# Reading a nanobody's interface with an Enterobacter DUF1311 protein

The surface this nanobody covers is mostly helical: two stretches of helix and the short loop between them, near the start of a DUF1311 domain-containing protein from Enterobacter. It offers tyrosine rings, a proline, and a mix of lysines and glutamates.

The target sequence, which may be one domain of the full protein: MKVIYQKIYTIIESRNVPDVAKNFELAQKSWLVSRENWCDVQGFMIGSPMYSVFRMDMNISRVDDLNDLLDQIQN

The starting nanobody, 114 residues long: QVQLVESGGGLVQAEGSLRLSCLVSGDDISNNLVGWYRQAPGKQREFVARIFVIGFTEYADSVRGRFTISKDNSKKTLYLQMGSLQPEDTAVYYCRLTSSSYYWGQGTQVTVSS

Structure prediction before any mutation:
Amino acid sequence: MKVIYQKIYTIIESRNVPDVAKNFELAQKSWLVSRENWCDVQGFMIGSPMYSVFRMDMNISRVDDLNDLLDQIQN
Amino acid sequence: QVQLVESGGGLVQAEGSLRLSCLVSGDDISNNLVGWYRQAPGKQREFVARIFVIGFTEYADSVRGRFTISKDNSKKTLYLQMGSLQPEDTAVYYCRLTSSSYYWGQGTQVTVSS
Repeated sequence: MKVIYQKIYTIIESRNVPDVAKNFELAQKSWLVSRENWCDVQGFMIGSPMYSVFRMDMNISRVDDLNDLLDQIQN
Repeated sequence: QVQLVESGGGLVQAEGSLRLSCLVSGDDISNNLVGWYRQAPGKQREFVARIFVIGFTEYADSVRGRFTISKDNSKKTLYLQMGSLQPEDTAVYYCRLTSSSYYWGQGTQVTVSS
């Protein structure tokens, strides 16, 4: 996740759009909060062994979304 | 109005250490990317280190392992701990905040004597 995130940010920065760069970062921050809260609900209601599976599945999906964005803005 | 004020620069001998501070007012550093840049005489301003909103840090290759960036959101302060300083680290050091625009401090001089 870190490397893909940093690559996207660097491309956004190179386009001199600091407001877009800020929104990209705030979007990821909000997603991390949502991931934690959602996994806490699922872990409590379904069972703690599933917590790591839910978190991993969400991380995989987010990495795919970030890769898709990177591919689109790299050309 | 966003203002950034660097402090902590000075004269230090090679292999010495310094800690730079950057006080941010008019915005916060919890939701804005903050970083350090430097400009040596006759050179272009270059990236040193930055800390992303989500907590990732990034360093220029020339300072990796010697410098540490950190921040204290409650004090609205960005830090740069500089260790194993060399004469090549001599520069004016600037902090930067990325918000609706790029905001720069006025800089603090670091001079490393051999």

Residues are numbered sequentially along each chain, not by an antibody scheme. Every structure and binding change here is a computational prediction, not an observation.

At the start, the binder's CDR1 loop reaches target Lys22 and Lys29, CDR2 lies across both helices, and CDR3 sits by target Glu13, Pro18 and Lys22. Each candidate mutates the best design so far, called the baseline, and is compared with it.

## 1. Positions 32 and 52

Is the variant with binder Asn32 to Arg and Phe52 to Leu predicted to bind worse? Yes, worse, and the baseline stays.

Asn32 hydrogen-bonds to target Lys22, while Phe52 rests against target Tyr5, Gln6, Tyr9 and Glu25. Arginine could repel the lysine, and leucine offers less surface than a ring. However, the model cannot place this candidate reliably, and neither mutation can be singled out.

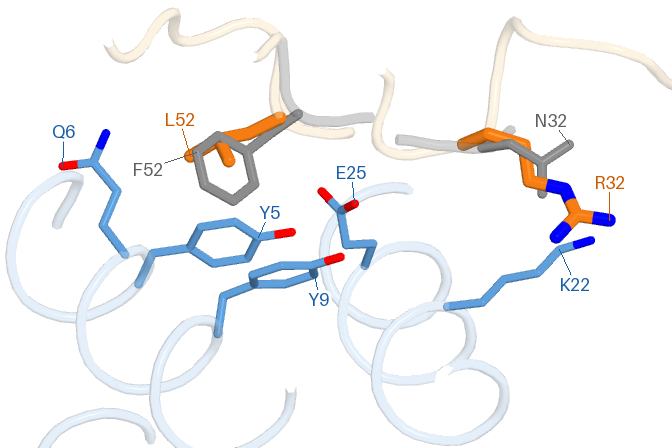
Binder Phe52 to Leu and Asn32 to Arg, overlaid on the earlier pose near target Tyr5, Tyr9, Lys22 and Glu25, with old side chains gray, new ones orange and target residues blue. Dashes in these pictures mark polar contacts in a single prediction; only those that persist from model to model count as bonds in the text.

## 2. Position 56

Does binder Phe56 to Asp tend to improve or spoil predicted binding? It tends to spoil it, so it is dropped.

Phe56 lies against target Lys2 and Tyr5. An aspartate might attract the lysine, but it gives up a broad nonpolar face. That is a plausible cost, though no dependable pose emerges to confirm it.

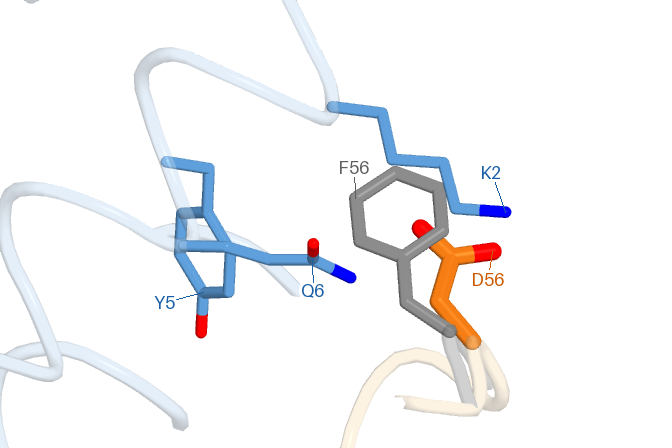
Binder Phe56 to Asp, with target Lys2, Tyr5 and Gln6.

## 3. Positions 58 and 102

Is binding lost with binder Glu58 to Gln and Tyr102 to Trp? No, the prediction improves, and both mutations enter the baseline.

Glu58 only grazes target Gln6, whereas the neutral glutamine settles against it. Tyr102 touches target Pro18; the larger tryptophan also reaches Glu13, Asn16 and Ala21, and hydrogen-bonds to Asn16. Binder Arg96 and Thr98 gain hydrogen bonds to target Tyr9, while binder Asn31 stops packing on target Leu26. Wider coverage of the target's loop looks helpful, but this pair cannot divide the credit.

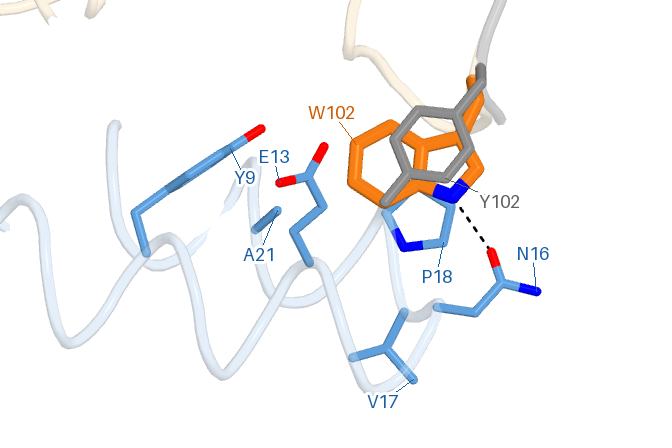
Binder Tyr102 to Trp, with target Glu13, Asn16, Pro18 and Ala21.

## 4. Positions 32 and 56

Is the candidate with binder Asn32 to Tyr and Phe56 to Asp expected to bind worse? Yes, worse, and neither is kept.

Tyr32 leans on target Lys22 without the asparagine's hydrogen bond. Asp56 still meets target Lys2 but loses Tyr5. Hydrogen bonds from the binder's Thr57 backbone to target Gln6 and from binder Ser99 to target Lys22 also disappear. Either mutation could account for the decline.

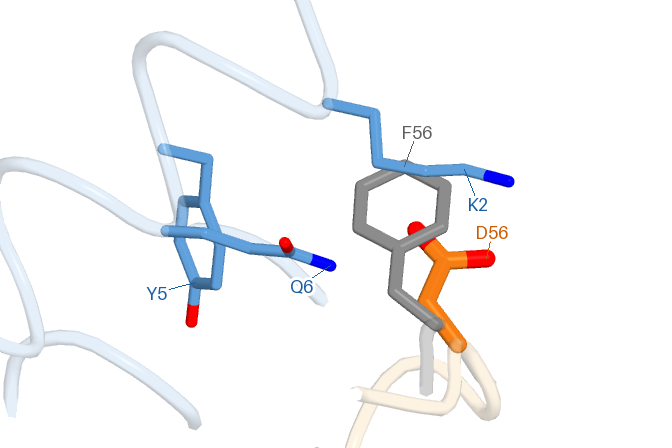
Binder Phe56 to Asp, shown with Lys2, Tyr5 and Gln6 of the target.

## 5. Position 32

Does binder Asn32 to Tyr alone help or harm modelled binding? It harms it, and Asn32 stays.

The tyrosine finds no stable contact, and target Lys22 loses its hydrogen bonds to binder positions 32 and 99. Binder Leu33 gains packing on target Glu25, evidently not enough to compensate. A compact polar side chain seems to suit this lysine better than a ring does.

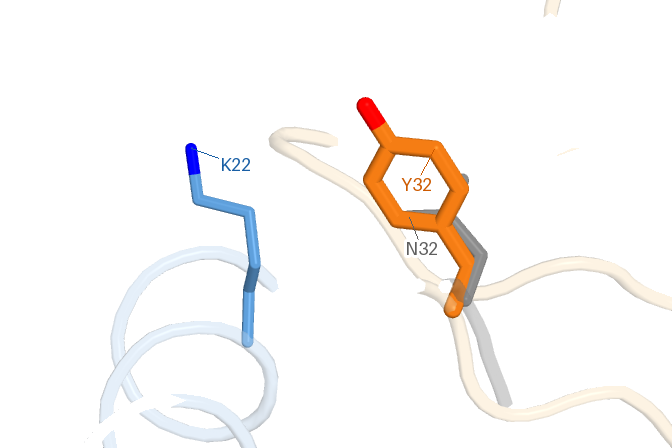
Binder Asn32 to Tyr, with target Lys22.

## 6. Position 98

Does binder Thr98 to Ser cost any binding? No, the model predicts a gain, and Ser98 joins the baseline.

Thr98 hydrogen-bonds to target Tyr9, while serine, one methyl group smaller, only brushes Tyr9 and Lys22. The binder's Asn31 backbone gains a hydrogen bond to target Lys22 as binder Ser99 loses its own. Binder Trp102 also gives up its bond to target Asn16 and its packing on Ala21. These contacts do not explain the improvement.

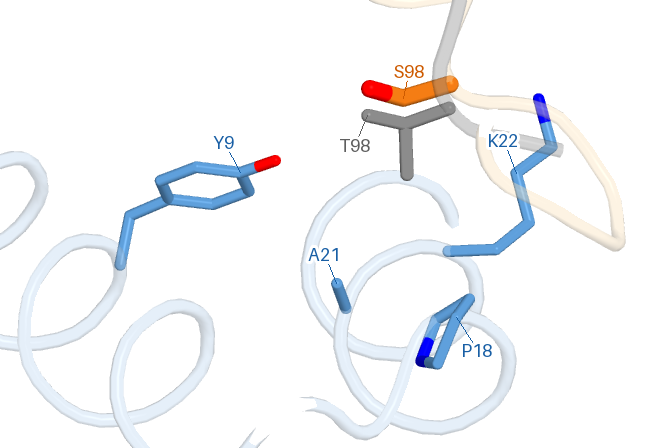
Binder Thr98 to Ser, with target Tyr9, Pro18, Ala21 and Lys22.

## 7. Positions 58 and 102

Will the variant with binder Gln58 to Ala and Trp102 to Leu bind worse in the model? Yes, far worse, so the baseline holds.

Gln58 rests on target Gln6, and Trp102 covers target Glu13, Asn16 and Pro18. Both replacements are smaller and lack side-chain hydrogen-bonding groups. Lost coverage is a reasonable guess, but the pose is too uncertain to show which site matters more.

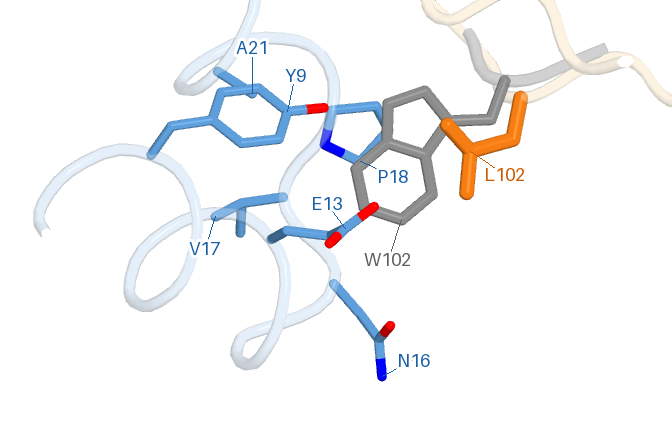
Binder Trp102 to Leu, with target Glu13, Asn16, Pro18 and Ala21.

## 8. Position 99

Does binder Ser99 to Tyr strengthen or weaken predicted binding? It weakens it greatly and is discarded.

Ser99 hardly meets target Pro18 and Lys22. Tyrosine packs against target Ala21, Lys22 and Glu25 and hydrogen-bonds to Glu25, while binder Ser30 and Asn31 gain contacts with target Lys29 and Leu26, respectively. Yet hydrogen bonds vanish from binder Asn31 and Asn32 to target Lys22, and from binder Tyr37 to target Glu13. The ring may win its own contacts by displacing more useful ones.

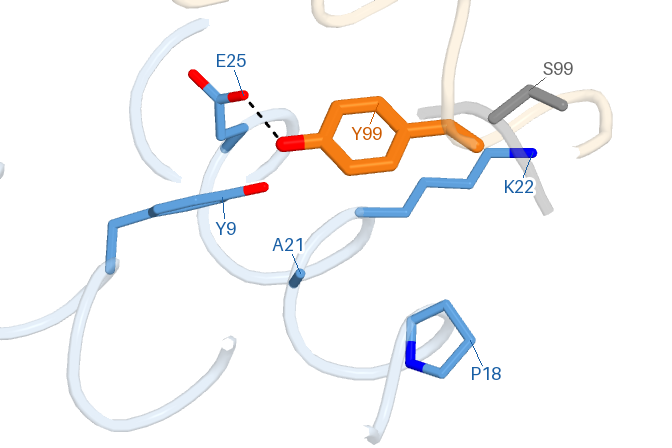
Binder Ser99 to Tyr, with target Ala21, Lys22 and Glu25.

## 9. Positions 52 and 100

Is binding lost with binder Phe52 to Lys and Ser100 to Val? Yes, predicted binding declines sharply, and both are rejected.

Lysine puts a flexible, charged chain where Phe52 fits against target Tyr5, Gln6, Tyr9 and Glu25. Ser100 merely skims target Pro18 and Asp19. That makes the lost ring the likelier cause, although the mutations come together and yield no trustworthy pose.

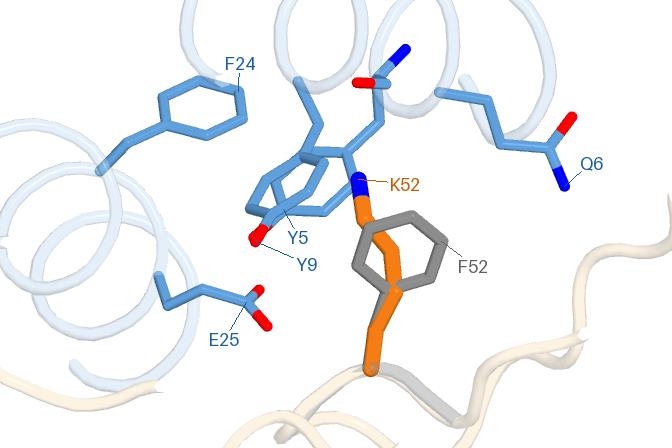
Binder Phe52 to Lys, overlaid on the earlier pose, with target Tyr5, Gln6, Tyr9 and Glu25.

## 10. Positions 33, 56 and 100

Is the candidate with binder Leu33 to Gly, Phe56 to Trp and Ser100 to Gly predicted to bind worse? No, better, and all three carry forward.

Trp56 keeps the phenylalanine's contacts with target Lys2 and Tyr5 and extends to Met1. Gly33 gives up packing on target Tyr9 and only grazes Glu25, while position 100 remains at the fringe. Binder Trp102 regains its hydrogen bond to target Asn16 and its contact with Ala21, but stops packing on Glu13 and Asn16. Binder Ile54 leaves target Tyr5. The larger ring and the removal of bulk may each help, but nothing here separates them.

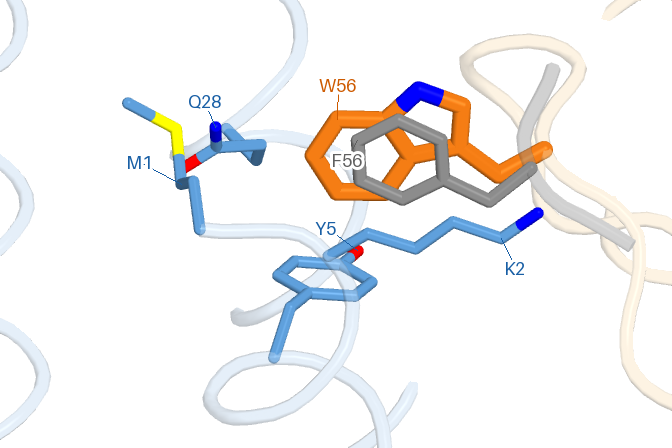
Binder Phe56 to Trp, with target Met1, Lys2 and Tyr5.

## 11. Positions 31, 56 and 102

Do binder Asn31 to Thr, Trp56 to Phe and Trp102 to Tyr together improve or spoil predicted binding? They spoil it badly, and none is kept.

Thr31 lacks the asparagine's hydrogen bond to target Lys29, and Phe56 falls short of target Met1. Tyr102 retains target Pro18 but loses Asn16 and Ala21. Binder Ile54 returns to target Tyr5, but every mutated site gives something up, so the cause remains open.

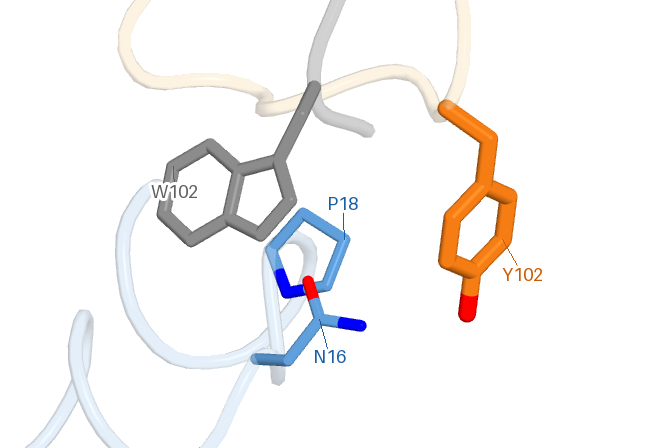
Binder Trp102 to Tyr, with the old binder overlaid on the new pose, near target Asn16 and Pro18.

## 12. Positions 33, 54 and 99

Does binding suffer with binder Gly33 to Leu, Ile54 to Tyr and Ser99 to Phe? Yes, the predicted drop is large, and the baseline is unchanged.

Leu33 restores packing on target Tyr9. Tyr54 adds target Tyr5 to the isoleucine's contacts with Gln28, Lys29 and Leu32, while Phe99, like serine, scarcely meets target Lys22. Meanwhile, binder Phe52 and Val53 lose their hold on target Glu25, including Val53's backbone hydrogen bond. The combined bulk may push CDR2 out of position.

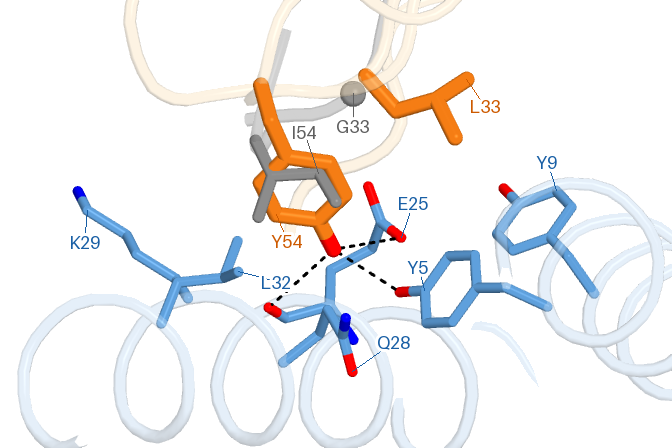
Binder Ile54 to Tyr and Gly33 to Leu, with target Tyr5, Tyr9, Glu25, Gln28, Lys29 and Leu32.

## 13. Position 52

Is the binder's Phe52 to Gly variant expected to bind worse? Yes, much worse, so Phe52 stays.

Glycine abandons target Tyr5, Gln6 and Tyr9 and barely reaches Glu25. Binder Trp56 also slips off target Met1. Binder Ile54 picks up target Tyr5, and binder Gly100 forms a backbone-to-backbone hydrogen bond with target Asp19, but these apparently cannot replace a ring that spans both helices.

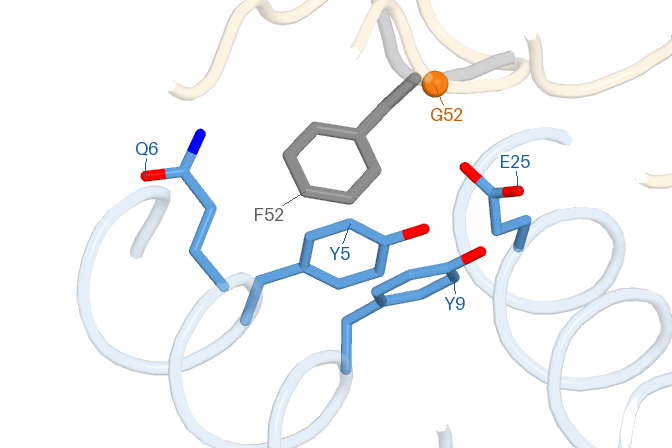
Binder Phe52 to Gly, with target Tyr5, Gln6, Tyr9 and Glu25.

## 14. Position 52

Does binder Phe52 to Leu raise or lower predicted binding? It lowers it, though less than glycine does, and is not adopted.

Leucine keeps target Tyr5, Tyr9 and Glu25 but misses Gln6. Binder Gln58 gains a hydrogen bond to target Thr10, while binder Val53 leaves target Lys29 and binder Thr57 loses its backbone bond to target Lys2. A nonpolar side chain seems to do part of the job, with the ring's size and flat shape supplying the rest.

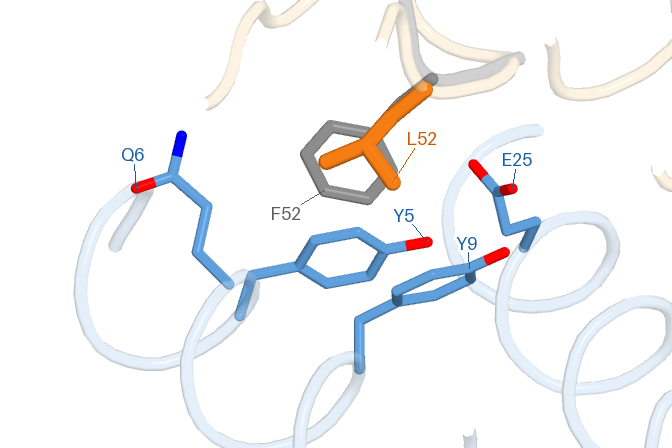
Binder Phe52 to Leu, with target Tyr5, Gln6, Tyr9 and Glu25.

## 15. Position 50

Is binding lost with binder Arg50 to Gly? Yes, it falls steeply in the model, and the arginine is retained.

Arg50 lies against target Tyr9 and forms a salt bridge with target Glu13. Glycine can do neither. With no reliable pose for this candidate, the roles of charge, packing and added backbone flexibility cannot be untangled.

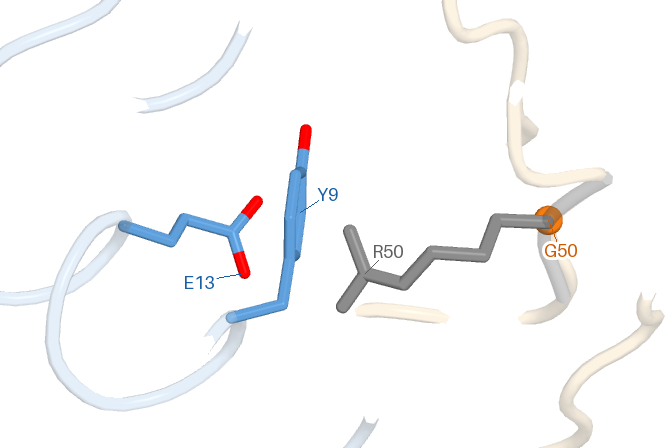
Binder Arg50 to Gly, with target Tyr9 and Glu13.

## 16. Position 102

Is the variant with only binder Trp102 to Tyr predicted to bind worse? Yes, far worse, and Trp102 remains.

Tyrosine still touches target Pro18, packs on Asn16 and hydrogen-bonds to its backbone, but it misses Ala21. Binder Arg96 loses its hydrogen bond to target Tyr9, while binder Gly33 and Ser99 gain contacts with target Glu25 and Lys22, respectively. Tryptophan's broader ring probably seats CDR3 better. This reversal also suggests that it contributes to the gain in candidate 3.

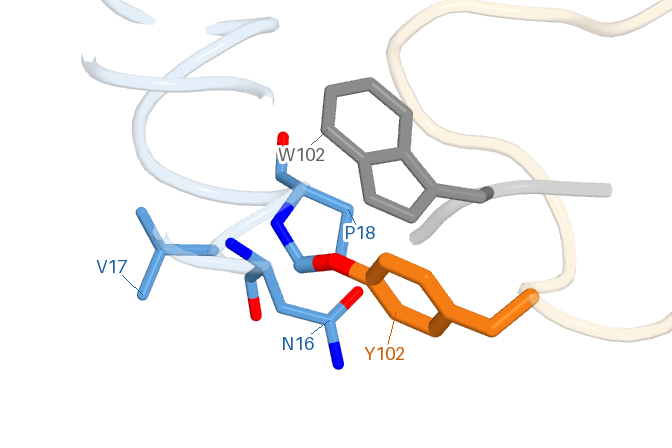
Binder Trp102 to Tyr, with the old binder overlaid on the new pose, near target Asn16, Val17 and Pro18.

## The resulting design

The best design overall is candidate 10: QVQLVESGGGLVQAEGSLRLSCLVSGDDISNNGVGWYRQAPGKQREFVARIFVIGWTQYADSVRGRFTISKDNSKKTLYLQMGSLQPEDTAVYYCRLSSGSWYWGQGTQVTVSS

It carries Leu33 to Gly, Phe56 to Trp, Glu58 to Gln, Thr98 to Ser, Ser100 to Gly and Tyr102 to Trp. It is predicted to bind far better than the starting nanobody, with moderate confidence in the modelled interface.

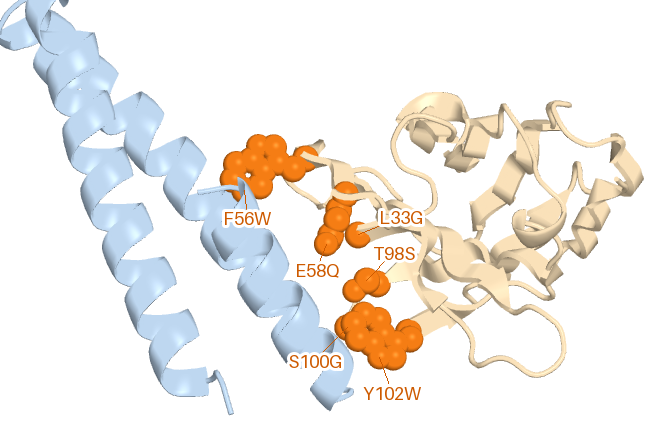
The whole final complex, with the target pale blue, the binder pale orange and side chains that differ from the start as orange spheres.

## What this target wants

The predictions favor aromatic side chains at three binder positions: Phe52 against target Tyr5, Gln6, Tyr9 and Glu25; Trp102 over target Asn16, Pro18 and Ala21; and a ring at 56 against target Lys2 and Tyr5. Tryptophan at 56 and glutamine at 58 belong to improved designs, though neither is tested alone.

Among polar residues, they favor binder Arg50 beside target Tyr9 and Glu13, and binder Asn32 bonding to target Lys22. The final model also has binder Tyr37 and Arg96 engaging target Glu13, binder Asn31 reaching target Lys29, and the backbones of binder Val53 and Thr57 bonding to the helices.

Elsewhere in the binder, they favor small side chains: serine at 98 and 99 and, less certainly, glycine at 33 and 100. The changes they argue against are shrinking positions 50, 52 or 102, putting aspartate at 56, and adding tyrosine at 32 or 99. On this surface, a new contact can come at the expense of the neighboring hydrogen bonds, so it is worth checking what each mutation displaces.